Engineer: The target is a SPOR domain-containing protein from Bacillaceae, possibly just one domain of it. The site mixes greasy side chains such as Val14, Phe56 and Leu60 with several lysines, Lys19, Lys63 and Lys64 among them, and a lone acid, Glu67. How does a binder cover the greasy part and still satisfy so much positive charge? Here is the target sequence: MESIELDKIVPIYVENVSKRAVEKMVKILEGGDQLSSHVIVEKDRTEDKYWLVAGFPEYLAYKKMNEMHKRCPKIFCVIQRYSMMYKSLCKTFC
The binder is a nanobody, numbered sequentially along the chain rather than by an antibody scheme. The starting design: EVQLVESGGGLVQAGESLRLSCAASGSISGALLVGWYRQPPGKQREGVAAIWVGGFDDYAESVKGRFAISKANAKNTVYLQMNSLRPEDTAVYYCKVELRGRPYWGQGTQVTVSS

Predicted starting complex, target first:
Amino acid sequence: MESIELDKIVPIYVENVSKRAVEKMVKILEGGDQLSSHVIVEKDRTEDKYWLVAGFPEYLAYKKMNEMHKRCPKIFCVIQRYSMMYKSLCKTFC
Amino acid sequence: EVQLVESGGGLVQAGESLRLSCAASGSISGALLVGWYRQPPGKQREGVAAIWVGGFDDYAESVKGRFAISKANAKNTVYLQMNSLRPEDTAVYYCKVELRGRPYWGQGTQVTVSS
Repeated sequence: MESIELDKIVPIYVENVSKRAVEKMVKILEGGDQLSSHVIVEKDRTEDKYWLVAGFPEYLAYKKMNEMHKRCPKIFCVIQRYSMMYKSLCKTFC
Repeated sequence: EVQLVESGGGLVQAGESLRLSCAASGSISGALLVGWYRQPPGKQREGVAAIWVGGFDDYAESVKGRFAISKANAKNTVYLQMNSLRPEDTAVYYCKVELRGRPYWGQGTQVTVSS
């Protein structure tokens, strides 16, 4: 796992998330505790950025903490080696 | 590329209301967040209000109960209703939309609240 600047993580698409689940995670983070699951990213091959692969609800909770409270500017992520870009395209079916 | 244009700022007296508008040049319906930020004179920019994906709102503690954020996806517009304004609300107000992994910012609109 690596400590990664939150603003270098790129969520190409947004997922439907439970408001209650995200708020519960924000409350855990406000208390100084760790979340039970991890944000998984893939390093871009050429640019200084990381693609969000998994853990969108966790990412959203960290993002909320940073945007409104200037907390969690860096977060620990699991680095994945495969590209998940083709899965993002599959989710664009209407 | 999305361009954002704020409007509705101005000079008002304490206790009065203003409504800010942020017009987007394209669709904002898929945004991770839409929000309002402000930079008071001589201070760092701070978050004021945001609507997140999933439809829930955040507010800075200093504005809860006085400010209300909303959006009209059909009009590609974000609003900030500011009631019971105080001199400490004086700032340049910025609209932000984070869409497809990129943040977009407006140019800012000045709000000045006199005592």

Analyst: The structures are computed models, and every effect on binding described here comes from a computed interface score, not from an experiment. In the starting model, the binder's first loop puts Leu32 on the target's Val14, Phe56 and Lys63, and Leu33 on Glu67. The second loop brings Trp52, Val53, Phe56 and Asp58 to the helices, and the third brings Lys96 and Glu98. Framework Tyr37 hydrogen-bonds to Glu67.

Engineer: Start with Tyr59 in the second loop and Lys96 in the third. Might the Tyr59Phe+Lys96Pro variant be expected to bind the target more poorly?

Analyst: Yes, much poorer binding is predicted, so the starting design remains the running best. There, the binder's Tyr59 only grazes the target's Met68, while Lys96 forms a salt bridge with Glu67 despite sitting near the like-charged Lys63. With both substitutions, the model no longer settles on a reliable placement. Proline cannot carry the charge that pairs with Glu67, which may be part of the reason, but the two substitutions are not separated here.

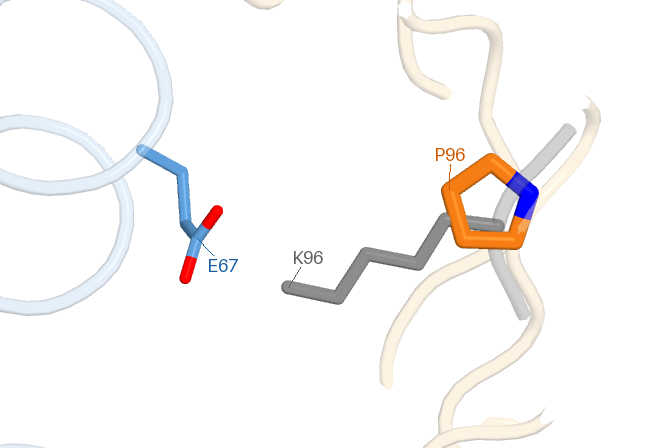
Close-up of Lys96Pro near the target's Glu67, with the old side chain gray, the new one orange and the target's residues blue. Only one of the repeated predictions is pictured each time, with dashes for its possible hydrogen bonds; the text goes by what most predictions agree on, which may be fewer bonds.

Engineer: Next, two second-loop positions together. Does Phe56Glu+Asp58Phe undermine what the running best already does well against the target?

Analyst: Yes, the prediction is that it undermines it badly, and the running best stands. Before the change, the binder's Phe56 lies against the target's Lys19, Val22 and Lys64, and Asp58 pairs with Lys64 while touching Met68. Afterwards no dependable pose emerges. Phenylalanine at 58 cannot replace the lost negative charge, a plausible contributor. Glu56 might have been expected to suit the lysines, but this pair cannot show its separate effect.

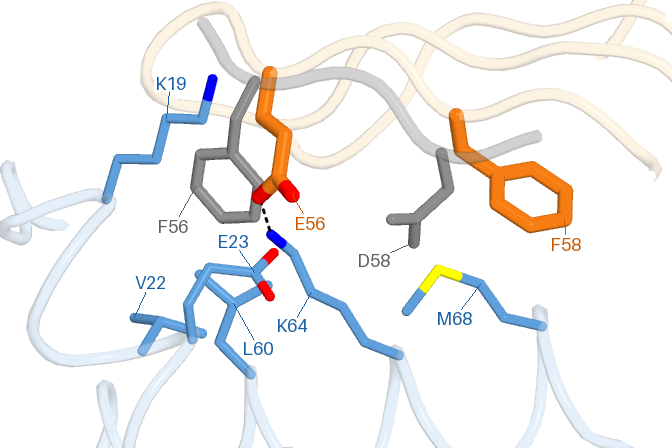
Close-up of Phe56Glu and Asp58Phe, with the target's Lys19, Val22, Glu23, Leu60, Lys64 and Met68.

Engineer: Now Trp52, also in the second loop. Is binding lost with Trp52Lys?

Analyst: Yes, binding is predicted to decline sharply, and the variant is set aside. In the running best, the binder's Trp52 spreads over the target's Leu60, Lys63, Lys64 and Glu67. The model finds no trustworthy position for the lysine version. A likely reason is that lysine lacks the broad aromatic surface that covers this patch.

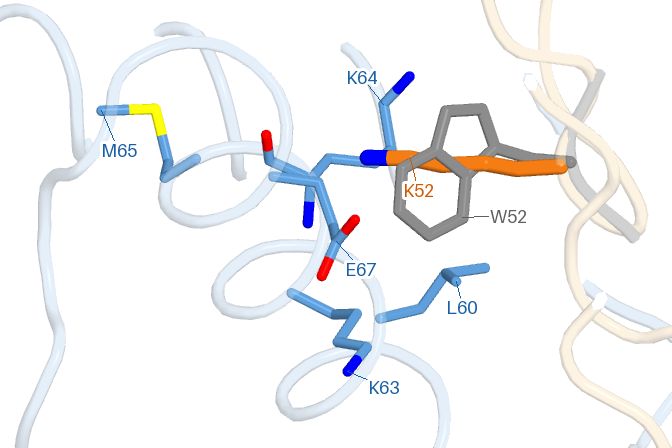
Close-up of Trp52Lys laid onto the earlier design's pose, with the target's Leu60, Lys63, Lys64, Met65 and Glu67.

Engineer: A gentler swap in the third loop keeps the positive charge. If the Lys96Arg variant were made, would it lose grip on the target?

Analyst: Yes, its grip would be expected to loosen, though not as drastically as in the variants so far. The running best is unchanged. Arg96 keeps both the salt bridge with the target's Glu67 and the awkward closeness to Lys63. What disappears is the packing of the binder's Leu33 on Glu67. Arginine's larger head may crowd that neighbor, so matching the charge does not seem to be enough.

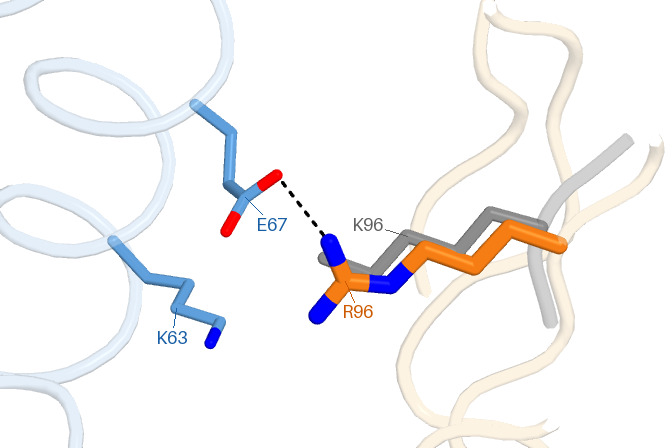
Close-up of Lys96Arg, with the target's Lys63 and Glu67.

Engineer: Further along the third loop is Gly101. Assess whether the Gly101Pro variant is likely to gain or lose affinity for the target.

Analyst: Likely to lose affinity, and by a large margin in the prediction, so the running best holds. Gly101 itself does little at the interface, making only faint contact with the target's Val10 and Pro11. Even so, the proline version has no confident placement. Proline is much more rigid than glycine, and the loop may need that flexibility to keep its shape.

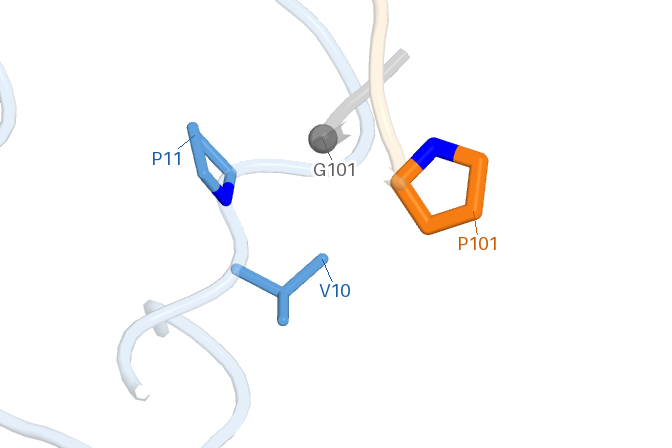
Close-up of Gly101Pro laid onto the earlier design's pose, with the target's Val10 and Pro11.

Engineer: The same position could instead take a long, greasy side chain. Might the Gly101Met variant be expected to bind the target more poorly?

Analyst: Yes, poorer binding is predicted, and the running best carries on as it was. This is instructive because the new side chain does find partners: Met101 packs against the target's Val10, Ile12 and Trp51, where glycine had little contact. Meanwhile the binder's Leu32 loses its packing on the target's Lys63. Fitting in the bulkier side chain may disturb contacts elsewhere, so local gains need not improve the whole.

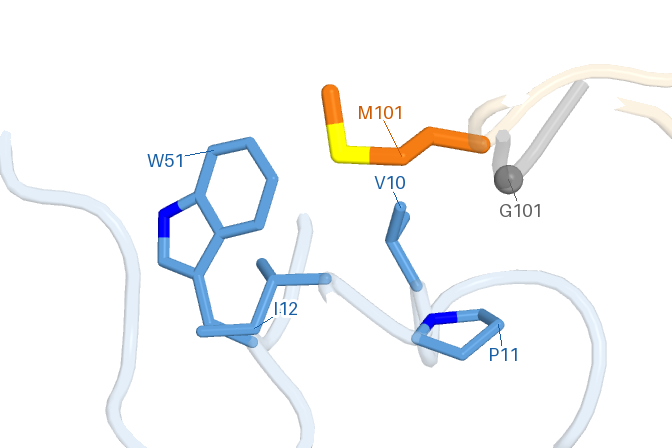
Close-up of Gly101Met, with the target's Val10, Pro11, Ile12 and Trp51.

Engineer: Glu98 is the third loop's acidic residue. Does Glu98Tyr undermine what the running best already does well against the target?

Analyst: Yes, severely, according to the prediction, and it is not adopted. In the running best, the binder's Glu98 forms a salt bridge with the target's Lys63, although it also lies near the like-charged Glu67. The tyrosine version gives no pose worth trusting. Tyrosine has no negative charge to offer Lys63, which probably matters.

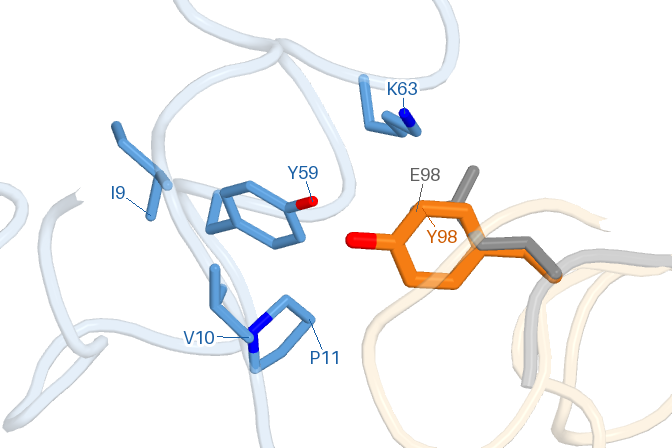
Close-up of Glu98Tyr laid onto the earlier design's pose, with the target's Ile9, Val10, Pro11, Tyr59 and Lys63.

Engineer: Back to the second loop, with a pair that moves an acid. Is binding lost with Gly55Asp+Asp58Ser?

Analyst: No, the prediction is that it's gained, and this variant becomes the running best. The contacts do not readily explain why. Asp55 has no steady contact with the target, just like the glycine before it. Ser58 keeps its packing on the target's Met68 but replaces Asp58's salt bridge to Lys64 with a hydrogen bond. A negative charge at 55 might help near so many lysines even without direct contact, but the substitutions came together and neither can be credited alone.

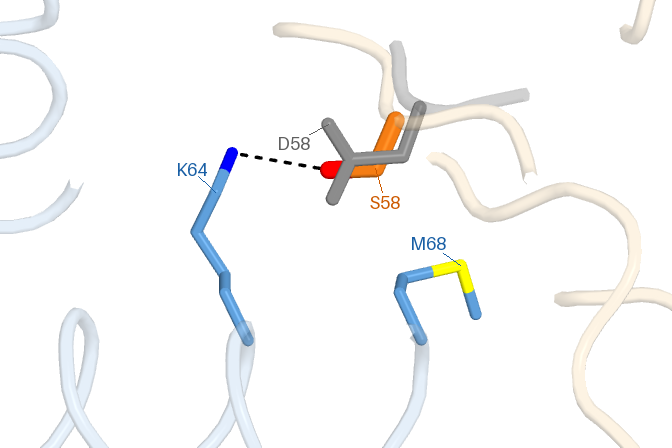
Close-up of Asp58Ser, with the target's Lys64 and Met68.

Engineer: With those two substitutions in place, consider position 56 by itself. If the Phe56Ser variant were made, would it lose grip on the target?

Analyst: No, its grip would be expected to tighten, and Phe56Ser joins the running best. The binder's Phe56 had been packing on the target's Val17, Lys19, Val22, Leu60 and Lys64. Ser56 touches less, keeping Lys19 and adding a hydrogen bond to Lys64. A small polar side chain may suit this lysine-flanked spot better than a large greasy ring, even at the cost of some packing.

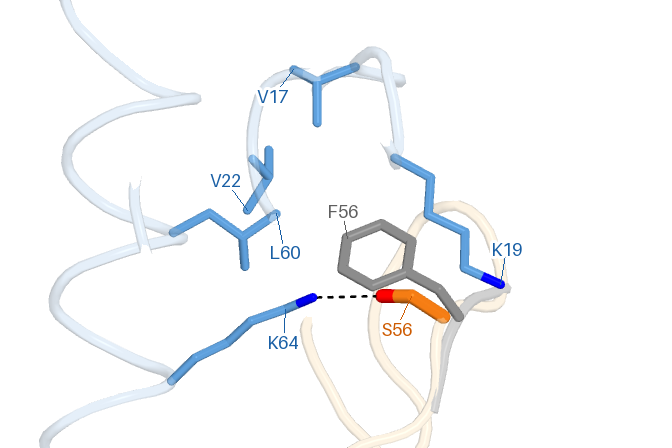
Close-up of Phe56Ser, with the target's Val17, Lys19, Val22, Leu60 and Lys64.

Engineer: Trp52 again, this time with an acid that could pair with lysines. Assess whether the Trp52Glu variant is likely to gain or lose affinity for the target.

Analyst: Likely to lose affinity, with a large drop predicted, so the running best is kept. The binder's Trp52 still covers the target's Leu60, Lys63, Lys64 and Glu67, and the glutamate version has no reliable pose. On paper, a negative charge suits the two lysines. It apparently does not make up for the lost aromatic surface, in line with the lysine result here.

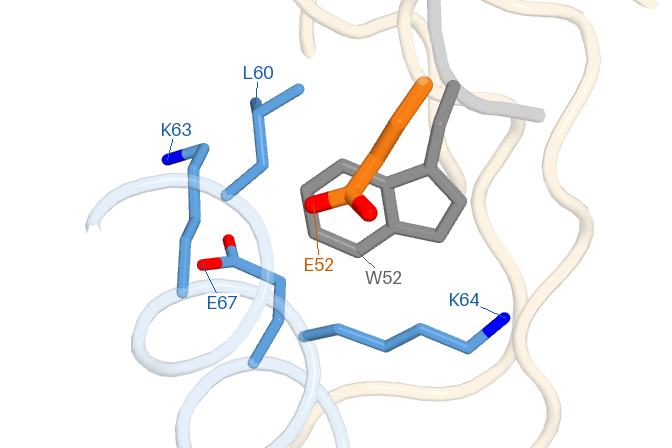
Close-up of Trp52Glu, with the target's Leu60, Lys63, Lys64 and Glu67.

Engineer: Two third-loop positions change together next. Might the Glu98Ile+Gly101Arg variant be expected to bind the target more poorly?

Analyst: Yes, far poorer binding is predicted, and the variant is dropped. The binder's Glu98 holds its salt bridge with the target's Lys63 in the running best, while Gly101 lightly brushes Val10, Pro11 and Ile12. The changed loop cannot be placed with confidence. Losing the charge that pairs with Lys63 is one likely cause, but the share owed to Arg101 is unclear.

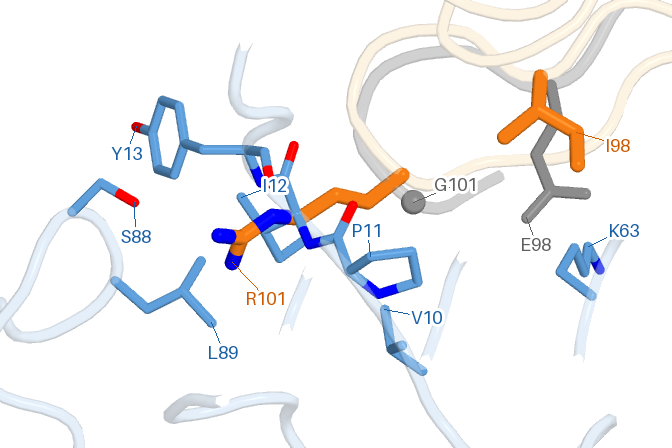
Close-up of Gly101Arg and Glu98Ile laid onto the earlier design's pose, with the target's Val10, Pro11, Ile12, Tyr13, Lys63, Ser88 and Leu89.

Engineer: Now one change in the first loop and one in the second. Does Leu33Gln+Ser56Arg undermine what the running best already does well against the target?

Analyst: Yes, the model has it undermining the interface heavily, and the running best stays put. Beforehand, the binder's Leu33 packs on the target's Glu67, and Ser56 touches Lys19 and hydrogen-bonds to Lys64. Afterwards the pose is too uncertain to read. Arg56 would bring positive charge toward those lysines, where repulsion is plausible, but Leu33Gln could be equally to blame.

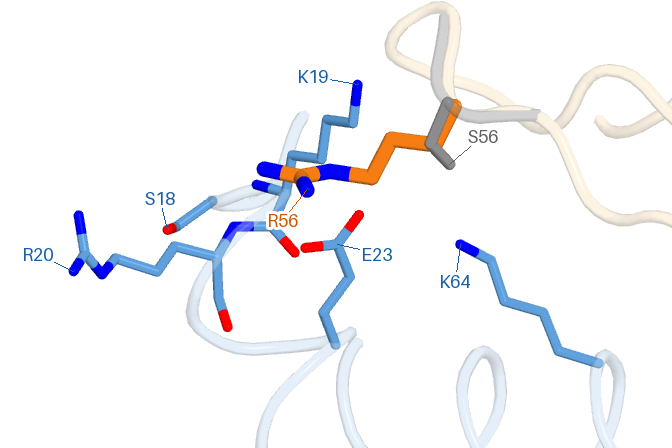
Close-up of Ser56Arg laid onto the earlier design's pose, with the target's Ser18, Lys19, Arg20, Glu23 and Lys64.

Engineer: Gly54 sits at the tip of the second loop. Is binding lost with Gly54Asp?

Analyst: No, the computed result is a gain, and Gly54Asp enters the running best. Gly54 had no steady contact with the target. Asp54 forms a salt bridge with the target's Lys64 and packs on Lys19 and Leu60. The natural inference is that an acid here answers the local positive charge, and since this substitution was made alone, the predicted gain belongs to it.

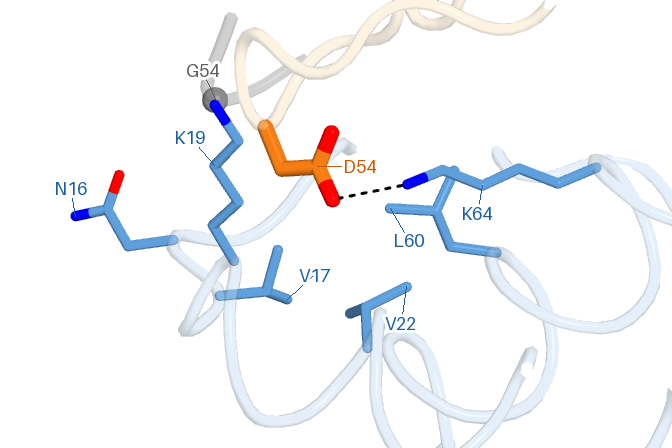
Close-up of Gly54Asp, with the target's Asn16, Val17, Lys19, Val22, Leu60 and Lys64.

Engineer: And the shorter acid at position 52? If the Trp52Asp variant were made, would it lose grip on the target?

Analyst: Yes, its grip would be expected to loosen greatly, and the running best is untouched. The binder's Trp52 has kept the same partners throughout: the target's Leu60, Lys63, Lys64 and Glu67. Aspartate leaves the model without a dependable pose. Like the other replacements tried here, it is too small and not aromatic, so it probably cannot cover the same surface.

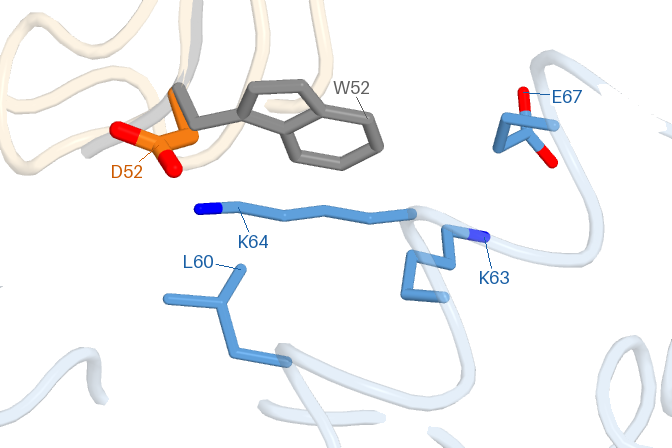
Close-up of Trp52Asp laid onto the earlier design's pose, with the target's Leu60, Lys63, Lys64 and Glu67.

Engineer: Two neighbors at the end of the second loop come next. Assess whether the Ser58Tyr+Tyr59Phe variant is likely to gain or lose affinity for the target.

Analyst: Likely to lose affinity, by a plain but not extreme margin, so the running best remains. Tyr58 packs on the target's Met68 and His69, where Ser58 reached only Met68. Phe59 loses the faint touches Tyr59 had on the same two residues. Elsewhere, the binder's Leu32 gains packing on Lys63, but Glu98 now sits near the like-charged Glu67. That repulsion may cost something, though the contacts do not fully account for the drop or divide it between the substitutions.

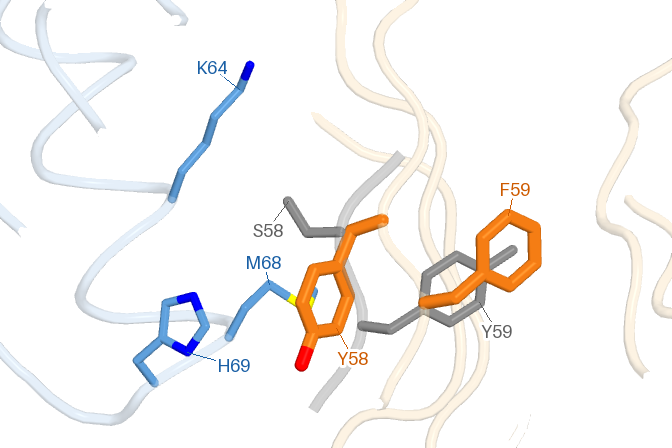
Close-up of Ser58Tyr and Tyr59Phe, with the target's Lys64, Met68 and His69.

Engineer: Finally, position 98 with a greasy residue and nothing else altered. Might the Glu98Ile variant be expected to bind the target more poorly?

Analyst: Yes, much poorer binding is predicted, and the running best does not change. The binder's Glu98 gives up its salt bridge with the target's Lys63, and Ile98 scarcely meets that lysine. The binder's Lys96 also moves out of Lys63's neighborhood. Isoleucine carries no charge to pair with the lysine, which is the likeliest reason.

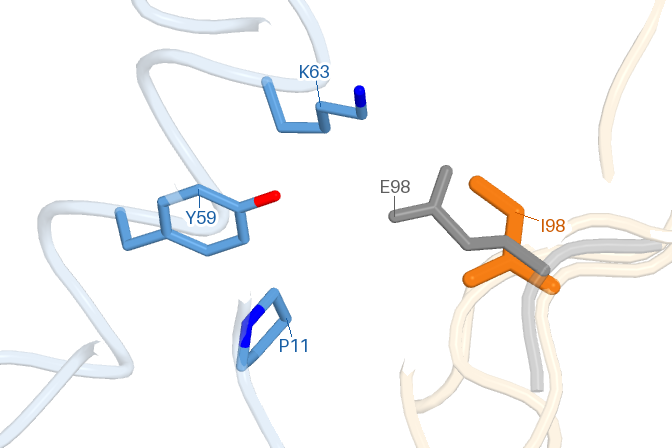
Close-up of Glu98Ile, with the target's Pro11, Tyr59 and Lys63.

Engineer: Which design stands at the end?

Analyst: The one carrying Gly54Asp, Gly55Asp, Phe56Ser and Asp58Ser, predicted to bind far better than the start, with a confidently modeled interface. Its sequence: EVQLVESGGGLVQAGESLRLSCAASGSISGALLVGWYRQPPGKQREGVAAIWVDDSDSYAESVKGRFAISKANAKNTVYLQMNSLRPEDTAVYYCKVELRGRPYWGQGTQVTVSS

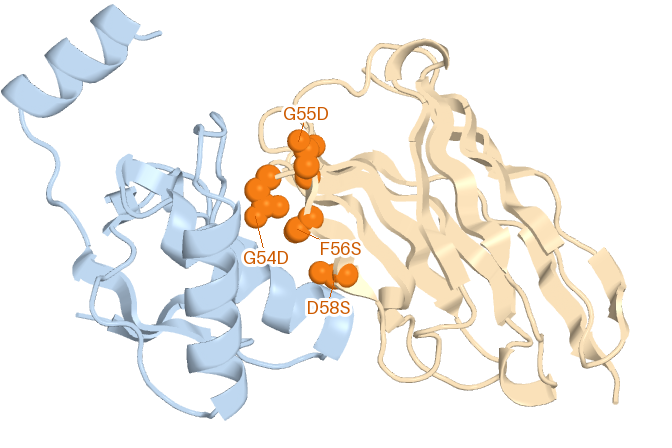
The whole final complex, with the target in pale blue, the binder in pale orange, and the side chains that differ from the start as orange spheres.

Engineer: So what does this target want from a binder?

Analyst: The predictions favor a broad aromatic residue at 52, resting on the target's Leu60, Lys63, Lys64 and Glu67; lysine, glutamate and aspartate all fail there. They favor an acid at 98 for Lys63, since tyrosine and isoleucine each fail alone. At 96 they favor lysine for Glu67, with arginine a weaker substitute.

In the second loop, they favor an acid at 54 to pair with Lys64 and a small polar residue at 56 beside Lys19 and Lys64. Asp55 and Ser58 belong to a favorable pair, but their separate worth is unknown. Glycine is the safest choice at 101, where proline and methionine each do worse. Leu32 and Val53 cover the greasy patch around Val14 and Phe56, while Leu33 and Tyr37 meet Glu67. Of these, only Leu33 was varied, and never alone, so their importance is inferred from contacts.

What to avoid, then, is giving up the aromatic cover at 52, dropping the charges that pair with Lys63 and Glu67, or crowding the third loop for the sake of extra contacts.